# Reading a nanobody interface one mutation at a time

The target is Xaa-Pro aminopeptidase from Phyllobacteriaceae, possibly one domain of it, and the binder is a nanobody.

Target sequence: MGDNDTKLIRLPLEASDQQILNAVRTWCAALAAEDYEGARSMVRAPGWTAEKLRKTIEGYDGYNQSGEYPHRLSPLDTAEYRPGDEPVNNPWPRHEVDRDEGLISVWFDLPLDGYWSDLTATFSVETEGHATVLYLDMVHVM

Starting nanobody: DVQLQASGGGSVQAGGSLRLSCVASQNLLTLYLMGWYRQVPGSQRERVALIRDDVPDYAGSVEGRFTISRDNAKNSIYLQMNNLKPEDSAVYYCRALGVGEYWGQGTQVTVSS

A model of the two together, with the target as the first chain:
């Protein structure tokens, strides 16, 4: 059932930035539910498996992590700033669609263990037939 | 800052071959994605071939004809393009993603019928 394109998120050919970001939020919701197979199936992700997604999140070793494993991606609407990270002087999290020369990219900071983190997902947005789909490029510490 | 230098473009007849090179100004091991896009004037830039964690990924239109490779010792990636078609004519750009996004200057490939 989840081994084919039935779970792939398909957007209109001229998807707005908000539609694109909402698709990434749907992907994040799957990760927050620890449904790594579902998340993997929602996007094109050459070079990524559900296990690689899980290991990348659980093994997060960025600047502000506590050293307690495994880490978990938090539901986006529950994420907070750690003391001193409040966005007064830091435009964070970055949830942005970048359009340049016909290339559409997404930069999307992820929350871990209840807090916004320096773990970022990046996507390319591409056309397949009559739909717009997401390609996962990287999940990495920025 | 990472600088990418693309080269190897040129003119060939249909059925011919070319090899593109892209040299990075720093160690490839700090780059998470590297590869090639192409653009015909008036069209969107499109993915051709990428390497993500040593796993190659090809656009359907070039699969079986193009091969991407990397040589970490030379800080280089390559695109071997065989059985070229007029539809492959474009400016080819190399791209890398690490702590930032980096693009090389394009190299023109022209395939005549």
């Amino acid at each position: 059932m989840g081994d084919n394109d039935t779970k792939l998120i398909r957007l209109p050919l001229e998807a707005s930035d908000q539609q694109i970001l909402n698709a990434v939020r749907t992907w994040c919701a799957a990760l927050a539910a620890e449904d790594y197979e579902g998340a993997r199936s929602m996007v094109r992700a050459p070079g990524w498996t559900a296990e690689k997604l899980r290991k990348t999140i659980e093994g997060y070793d960025g600047y502000n992590q506590s050293g307690e494993y495994p880490h978990r991606l938090s539901p986006l609407d529950t994420a907070e700033y750690r003391p001193g990270d409040e966005p007064v002087n830091n435009p964070w999290p970055r949830h942005e669609v970048d359009r340049d020369e016909g290339l559409i990219s997404v930069w999307f900071d992820l929350p871990l263990d209840g807090y916004w983190s320096d773990l970022t997902a990046t996507f390319s947005v591409e056309t397949e037939g009559h739909a717009t789909v997401l390609y996962l490029d990287m999940v990495h510490v920025m | 800052d990472v600088q990418l230098q693309a080269s190897g473009g040129g003119s060939v007849q249909a059925g011919g071959s070319l090899r593109l090179s892209c040299v990075a100004s720093q160690n490839l091991l700090t780059l998470y994605l590297m590869g090639w896009y192409r653009q015909v004037p008036g069209s969107q830039r499109e993915r051709v071939a990428l390497i993500r964690d040593d796993v190659p990924d090809y656009a359907g239109s070039v699969e079986g004809r193009f091969t991407i490779s990397r040589d970490n010792a030379k800080n280089s990636i390559y695109l071997q393009m065989n059985n070229l078609k007029p539809e492959d004519s474009a400016v080819y750009y190399c791209r890398a993603l690490g702590v930032g996004e980096y693009w090389g200057q394009g190299t023109q490939v022209t395939v005549s019928s």

Every structure and every binding outcome below comes from a computer model; nothing here was measured in a lab. Residues are numbered sequentially along each chain shown, not by an antibody numbering scheme.

## 1. G98W

Is G98W, in the CDR3 loop of the starting nanobody, likely to hurt the interaction with the target?

Result: Yes, the prediction is that it weakens binding. The starting design remains the current lead.

G98 only grazes the target's H140, so the glycine contributes little contact of its own. Tryptophan is the largest side chain there is, and a likely reason for the loss is that this tight spot has no room for it. The model can't place the variant reliably, so its new contacts are unknown.

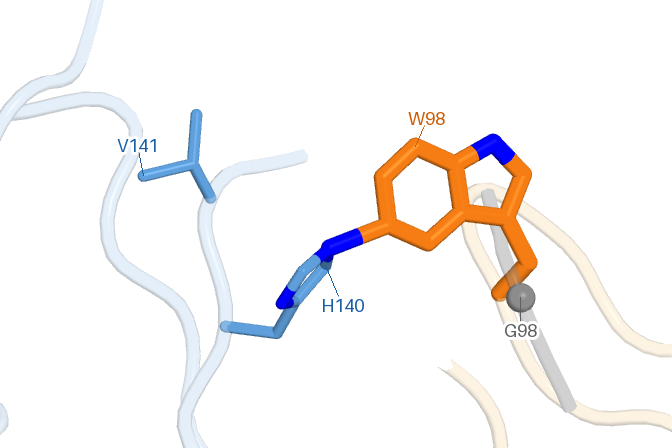
G98W in close-up, with the old side chain in gray, the new one in orange and the target's H140 and V141 in blue. In every panel, a dashed line is a polar contact in that particular model; the text goes by what most predictions agree on, which may be fewer bonds.

## 2. L97E and G98A

Would a variant carrying both L97E and G98A, neighbors in CDR3, bind the target better or worse than the current lead?

Result: Worse, according to the model. The lead doesn't change.

In the lead, L97 rests against the target's W107 and M138, a greasy contact that suits leucine. Glutamate is charged and would sit poorly against those two side chains, which may explain the drop. But G98A came along too, and there is no dependable pose for the pair, so the loss can't be pinned on either mutation.

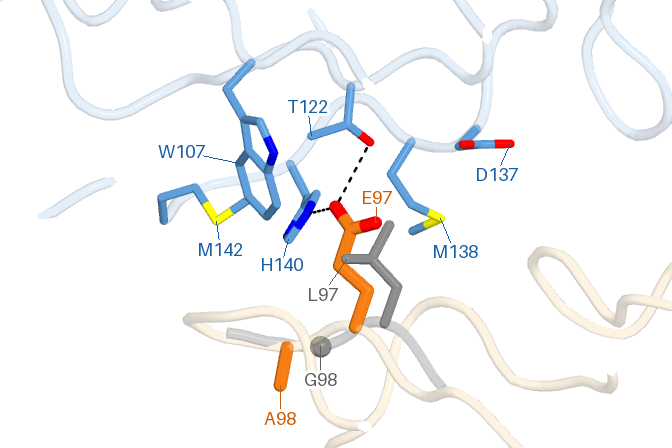
L97E and G98A in close-up, with the target's W107, T122, D137, M138, H140 and M142.

## 3. R52K

Does R52K, in CDR2, render the nanobody less effective at binding the target?

Result: Yes, less effective, by the model's estimate. The starting design is still the lead.

R52 forms a salt bridge with the target's D137 and lies against its P46. Lysine keeps the positive charge, so charge alone doesn't seem to be enough here. Arginine's larger, flatter head group can meet an acid and a neighboring surface together, and that may be what is missed. The variant's own pose is too uncertain to check this.

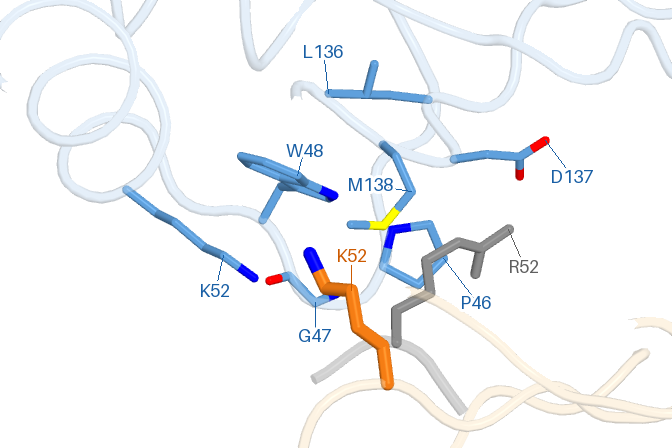
R52K laid onto the earlier design's pose, with the target's P46, G47, W48, K52, L136, D137 and M138.

## 4. E101N

What happens to binding in the E101N variant, which changes a residue near the end of CDR3?

Result: It is predicted to go up, and by a large margin. E101N becomes the current lead.

The nanobody's E101 sits against the target's W107, but it also brings its negative charge close to the target's D98. Asparagine is neutral, so that repulsion disappears, a likely part of the gain. N101 now packs against the target's L103 and hydrogen-bonds to S105. The loop's other contacts shift as well: R95 gains contact with L103, while L97 picks up T122 and D137 and gives up M138.

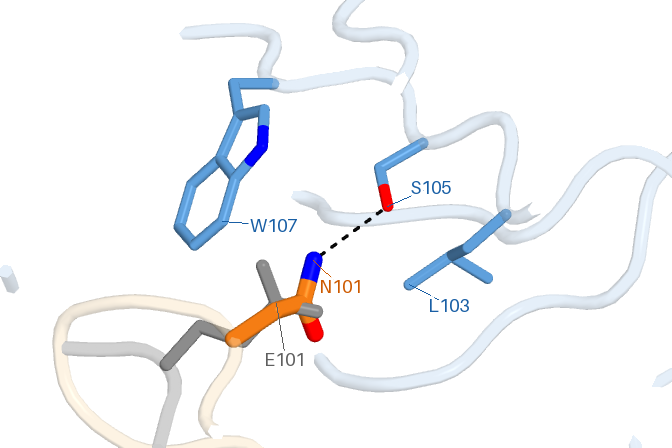
E101N in close-up, with the target's L103, S105 and W107.

## 5. L29S

Does L29S, in CDR1, give this nanobody better affinity for the target than the current lead has?

Result: No, the predicted affinity is about equal. The E101N design stays in front.

L29 has no steady contact with the target, and neither does the serine that replaces it. Swapping a greasy side chain for a small polar one is a real chemical change, but away from the interface it has little to act on. That fits the flat outcome.

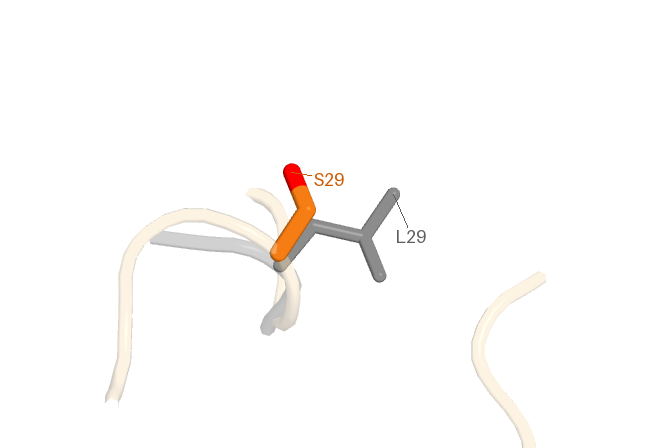
L29S in close-up, with no target residue near enough to be drawn.

## 6. G98A and V99N

Is the pair G98A and V99N, side by side in CDR3, likely to hurt the interaction with the target?

Result: No, the model expects it to help, and plainly so. The lead now carries E101N, G98A and V99N.

The contacts don't explain why. Before and after, residues 98 and 99 merely brush the target's W107 and M142. Alanine adds very little bulk at 98, and asparagine puts a polar side chain where valine was greasy, but neither makes a new contact that could account for the gain. Since the two mutations arrived together, the credit can't be divided between them.

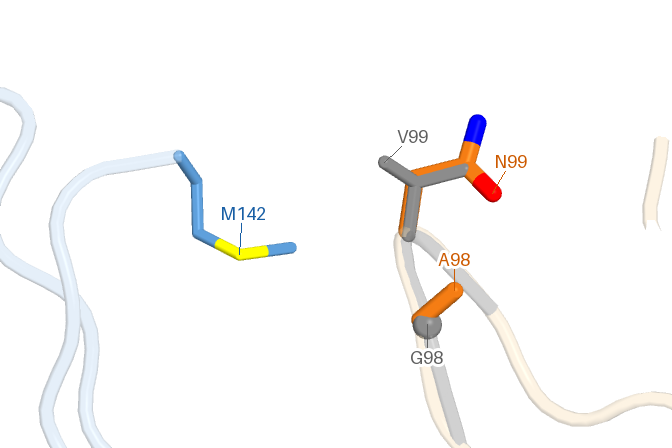
G98A and V99N in close-up, with the target's M142.

## 7. Y32E and R95Y

Would a variant with Y32E in CDR1 and R95Y in CDR3 bind better or worse than the current lead?

Result: Worse, the model predicts. The lead stands.

Y32 packs against the target's M138 and H140 and hydrogen-bonds to H140; glutamate keeps only the packing on H140. At 95, tyrosine still lies against L103 but can't replace arginine's salt bridge with D137. Losing that charge pairing is a plausible cause, though the tyrosine's lost contacts may matter just as much. L97 regains M138, which evidently doesn't make up the difference.

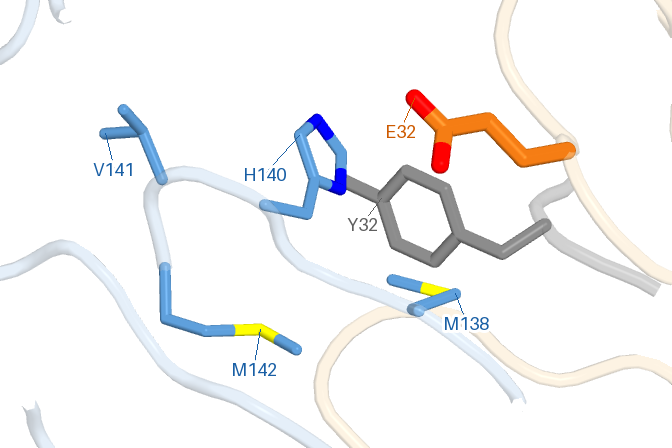
Y32E in close-up, from the variant that also carries R95Y, with the target's M138, H140, V141 and M142.

## 8. Y32K and R52I

Does combining Y32K in CDR1 with R52I in CDR2 render the nanobody less effective at binding the target?

Result: Yes, less effective in the prediction. The lead is unchanged.

K32 still touches M138 but loses H140 altogether. I52 leans on the target's P46, yet has no charge to offer D137, so the salt bridge is gone. That loss is a reasonable suspect, but the pair doesn't separate the two effects. The framework shifts too: Y37 loses L103 and Q44 loses G102, while R47 gains contact with Y135.

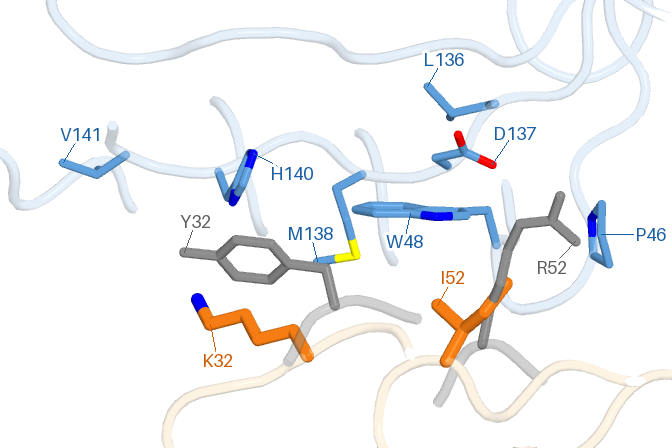
Y32K and R52I in close-up, with the target's P46, W48, L136, D137, M138, H140 and V141.

## 9. R52I

What happens to binding when R52I is made by itself?

Result: It is predicted to go down, by a large margin. The lead holds.

This isolates position 52. Isoleucine again packs against P46 and again leaves D137 without its salt bridge, so a greasy contact seems a poor trade for a charge pairing beside this acid. Some neighboring contacts go as well, including Q44 with the target's G102 and V55 with P46. Y32 gains M142 and R47 gains Y135, without rescuing the prediction.

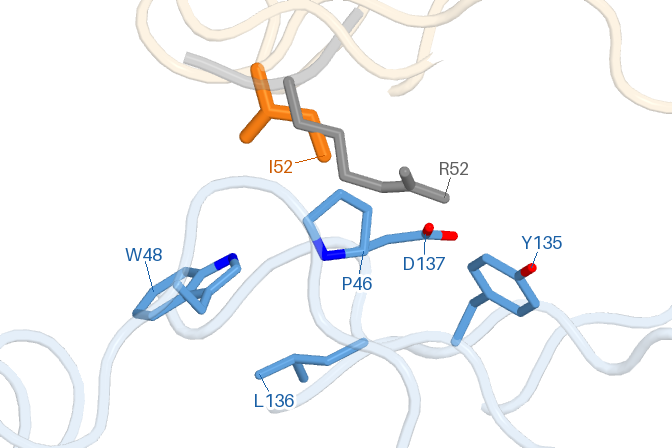
R52I in close-up, with the target's P46, W48, Y135, L136 and D137.

## 10. L33P and D57Y

Does pairing L33P in CDR1 with D57Y in CDR2 give better affinity than the current lead has?

Result: No, the predicted affinity is much poorer. The lead remains.

L33 packs against the target's D137, and D57 sits against P46 and Y135. Proline restricts the backbone, which could disturb the shape of CDR1, while tyrosine is far bulkier than aspartate. Either could be at fault, and the model offers no trustworthy pose to help decide.

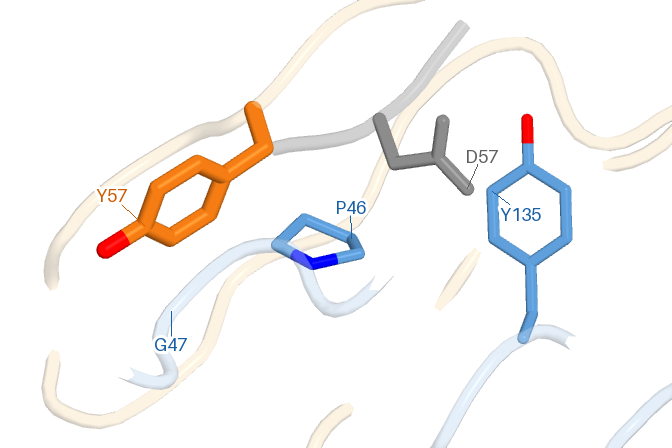
D57Y in close-up, from the variant that also carries L33P, with the target's P46, G47 and Y135.

## 11. L28I and G100K

Is L28I in CDR1, together with G100K in CDR3, likely to hurt the interaction with the target?

Result: No, binding is predicted to stay about the same. The lead is kept as it was.

Position 28 has no steady contact with the target, whether leucine or isoleucine sits there. Position 100 skims the target's W107 both as glycine and as lysine. With so little contact gained or lost, a flat outcome is unsurprising, even though lysine is much longer and carries a charge.

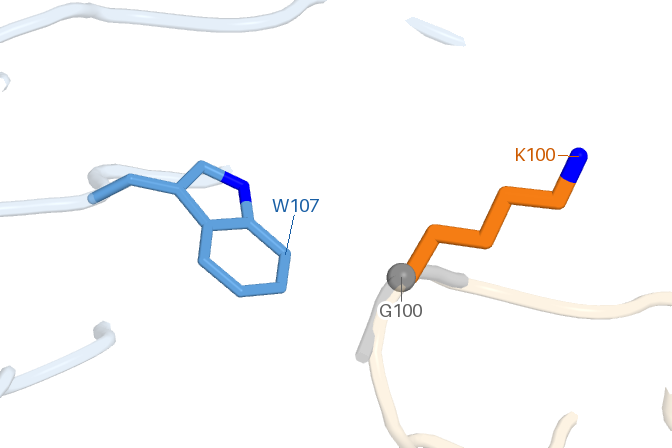
G100K in close-up, from the variant that also carries L28I, with the target's W107.

## 12. R52D and G100W

Would a variant with R52D in CDR2 and G100W in CDR3 bind better or worse than the current lead?

Result: Much worse, in the model's view. The lead carries on.

R52D reverses the charge facing the target's D137, so a salt bridge is replaced by two acids that should repel. That is the likeliest reason for the drop. The large tryptophan at 100 may add to it, but it isn't tested separately, and the variant has no reliable pose.

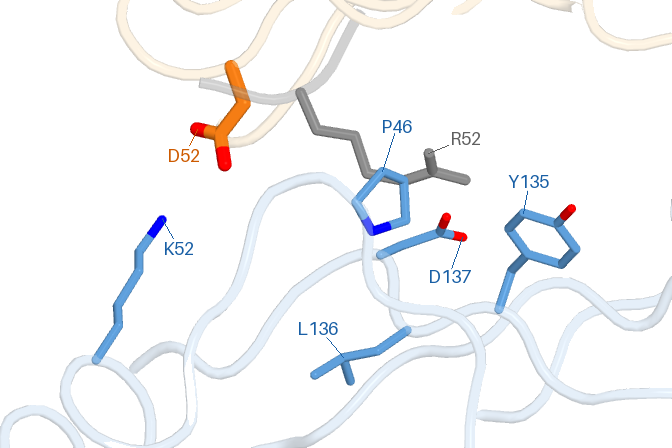
R52D in close-up, from the variant that also carries G100W, with the target's P46, K52, Y135, L136 and D137.

## 13. R52I and N99K

Does R52I in CDR2 plus N99K in CDR3 render the nanobody less effective at binding the target?

Result: Yes, less effective, as modelled. The lead stays put.

I52 now only skims P46, K52 and D137 on the target, and the salt bridge is missing once more. Since R52I is predicted to be harmful by itself, it probably accounts for much of the loss. K99 brushes W107 and M142 just as N99 does, so the contacts say little about whether lysine helps or harms there.

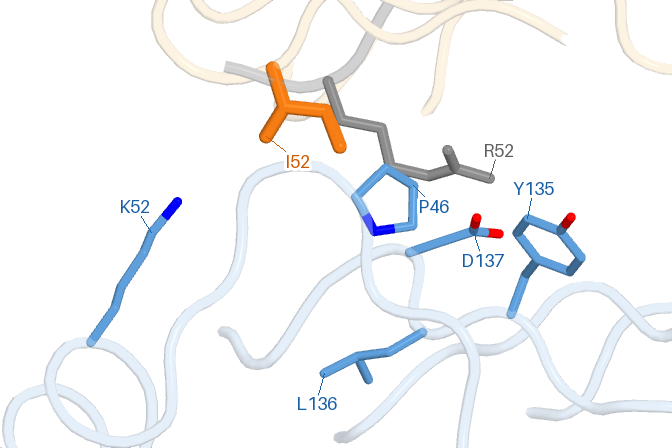
R52I in close-up, from the variant that also carries N99K, with the target's P46, K52, Y135, L136 and D137.

## 14. L28I

What happens to binding in the variant with L28I alone?

Result: It is predicted to stay where it is. The lead doesn't move.

Leucine and isoleucine are the same size and equally greasy, and neither makes steady contact with the target from position 28. It also sheds light on step 11: with L28I neutral alone, G100K probably has little effect either.

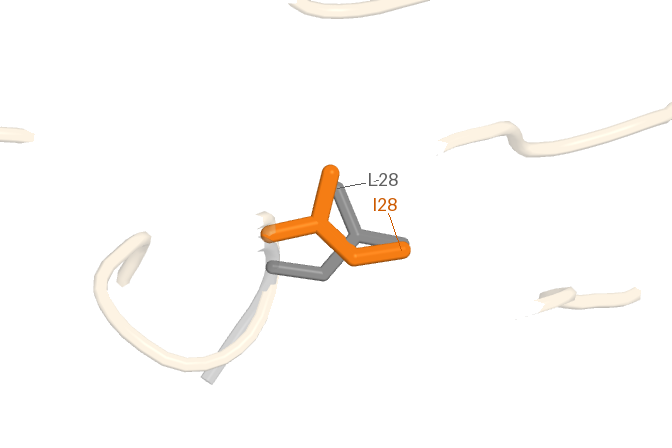
L28I in close-up, with no target residue near enough to be drawn.

## 15. R95W and L97R

Does the CDR3 pair R95W and L97R give the nanobody better affinity than the current lead has?

Result: No, poorer affinity is predicted. The lead is retained.

W95 keeps its contact with the target's L103 but loses the salt bridge to D137. R97 forms a salt bridge with D137 instead, hydrogen-bonds to S105, T122 and the backbone of F123, and still packs on W107. On paper that is a richer set of contacts, so they don't explain the drop. One possibility is that burying a charged side chain among these neighbors costs more than it returns.

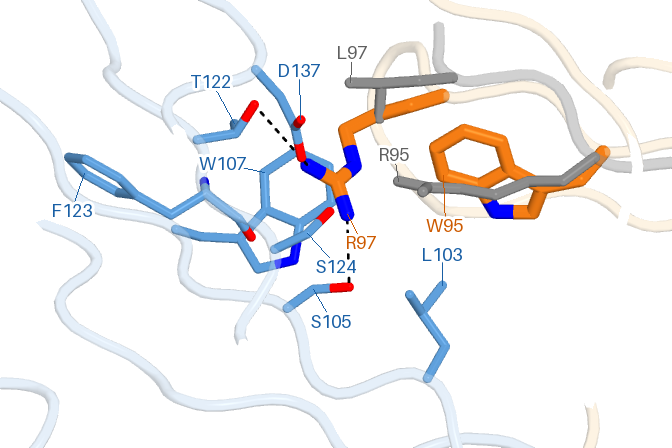
R95W and L97R in close-up, with the target's L103, S105, W107, T122, F123, S124 and D137.

## The best design

The best design is the lead from step 6: the starting nanobody plus G98A, V99N and E101N. It is predicted to bind far better than the start, with a confidently modelled interface.

Final nanobody: DVQLQASGGGSVQAGGSLRLSCVASQNLLTLYLMGWYRQVPGSQRERVALIRDDVPDYAGSVEGRFTISRDNAKNSIYLQMNNLKPEDSAVYYCRALANGNYWGQGTQVTVSS

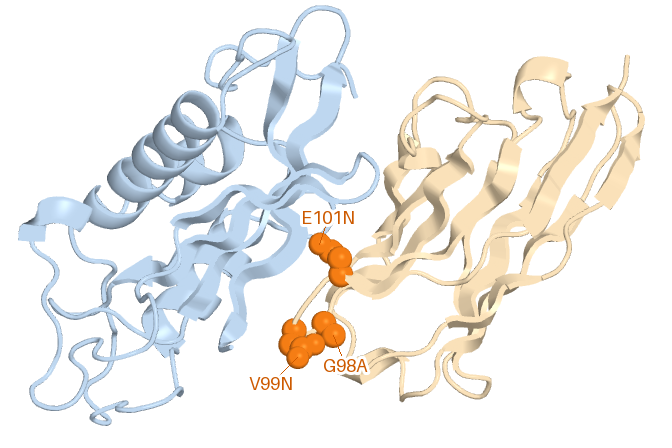
The whole final complex, with the target in pale blue, the nanobody in pale orange and the side chains that differ from the start as orange spheres.

## What this target wants from a binder

The predictions favor positive charge facing the target's D137. Arginine at 52 is the clearest case: lysine and isoleucine each lose ground alone, and aspartate does so alongside G100W. R95 shares that acid and also touches L103, but it was only changed in pairs, so its own weight is less certain.

Near the target's W107, L103 and S105, the predictions favor leucine at 97 and a neutral, polar asparagine at 101. Glutamate at 101 is best avoided, with the target's D98 so close. Glutamate and arginine at 97 both came out worse, though always with a partner mutation.

At 98, keep the side chain small: tryptophan is predicted to hurt, while alanine is part of the winning pair with N99. Tyrosine at 32 suits M138 and H140, and L33 and D57 look worth keeping, though all three were tested only in combinations.

Framework residues carry part of the interface too. R45 and R47 meet the target's E101 and E126, while Y37 and W103 pack on L103. None of them was mutated, so their importance is inferred from contacts alone. Positions 28 and 29 make no steady contact and tolerate the changes tried, which makes them poor places to look for affinity.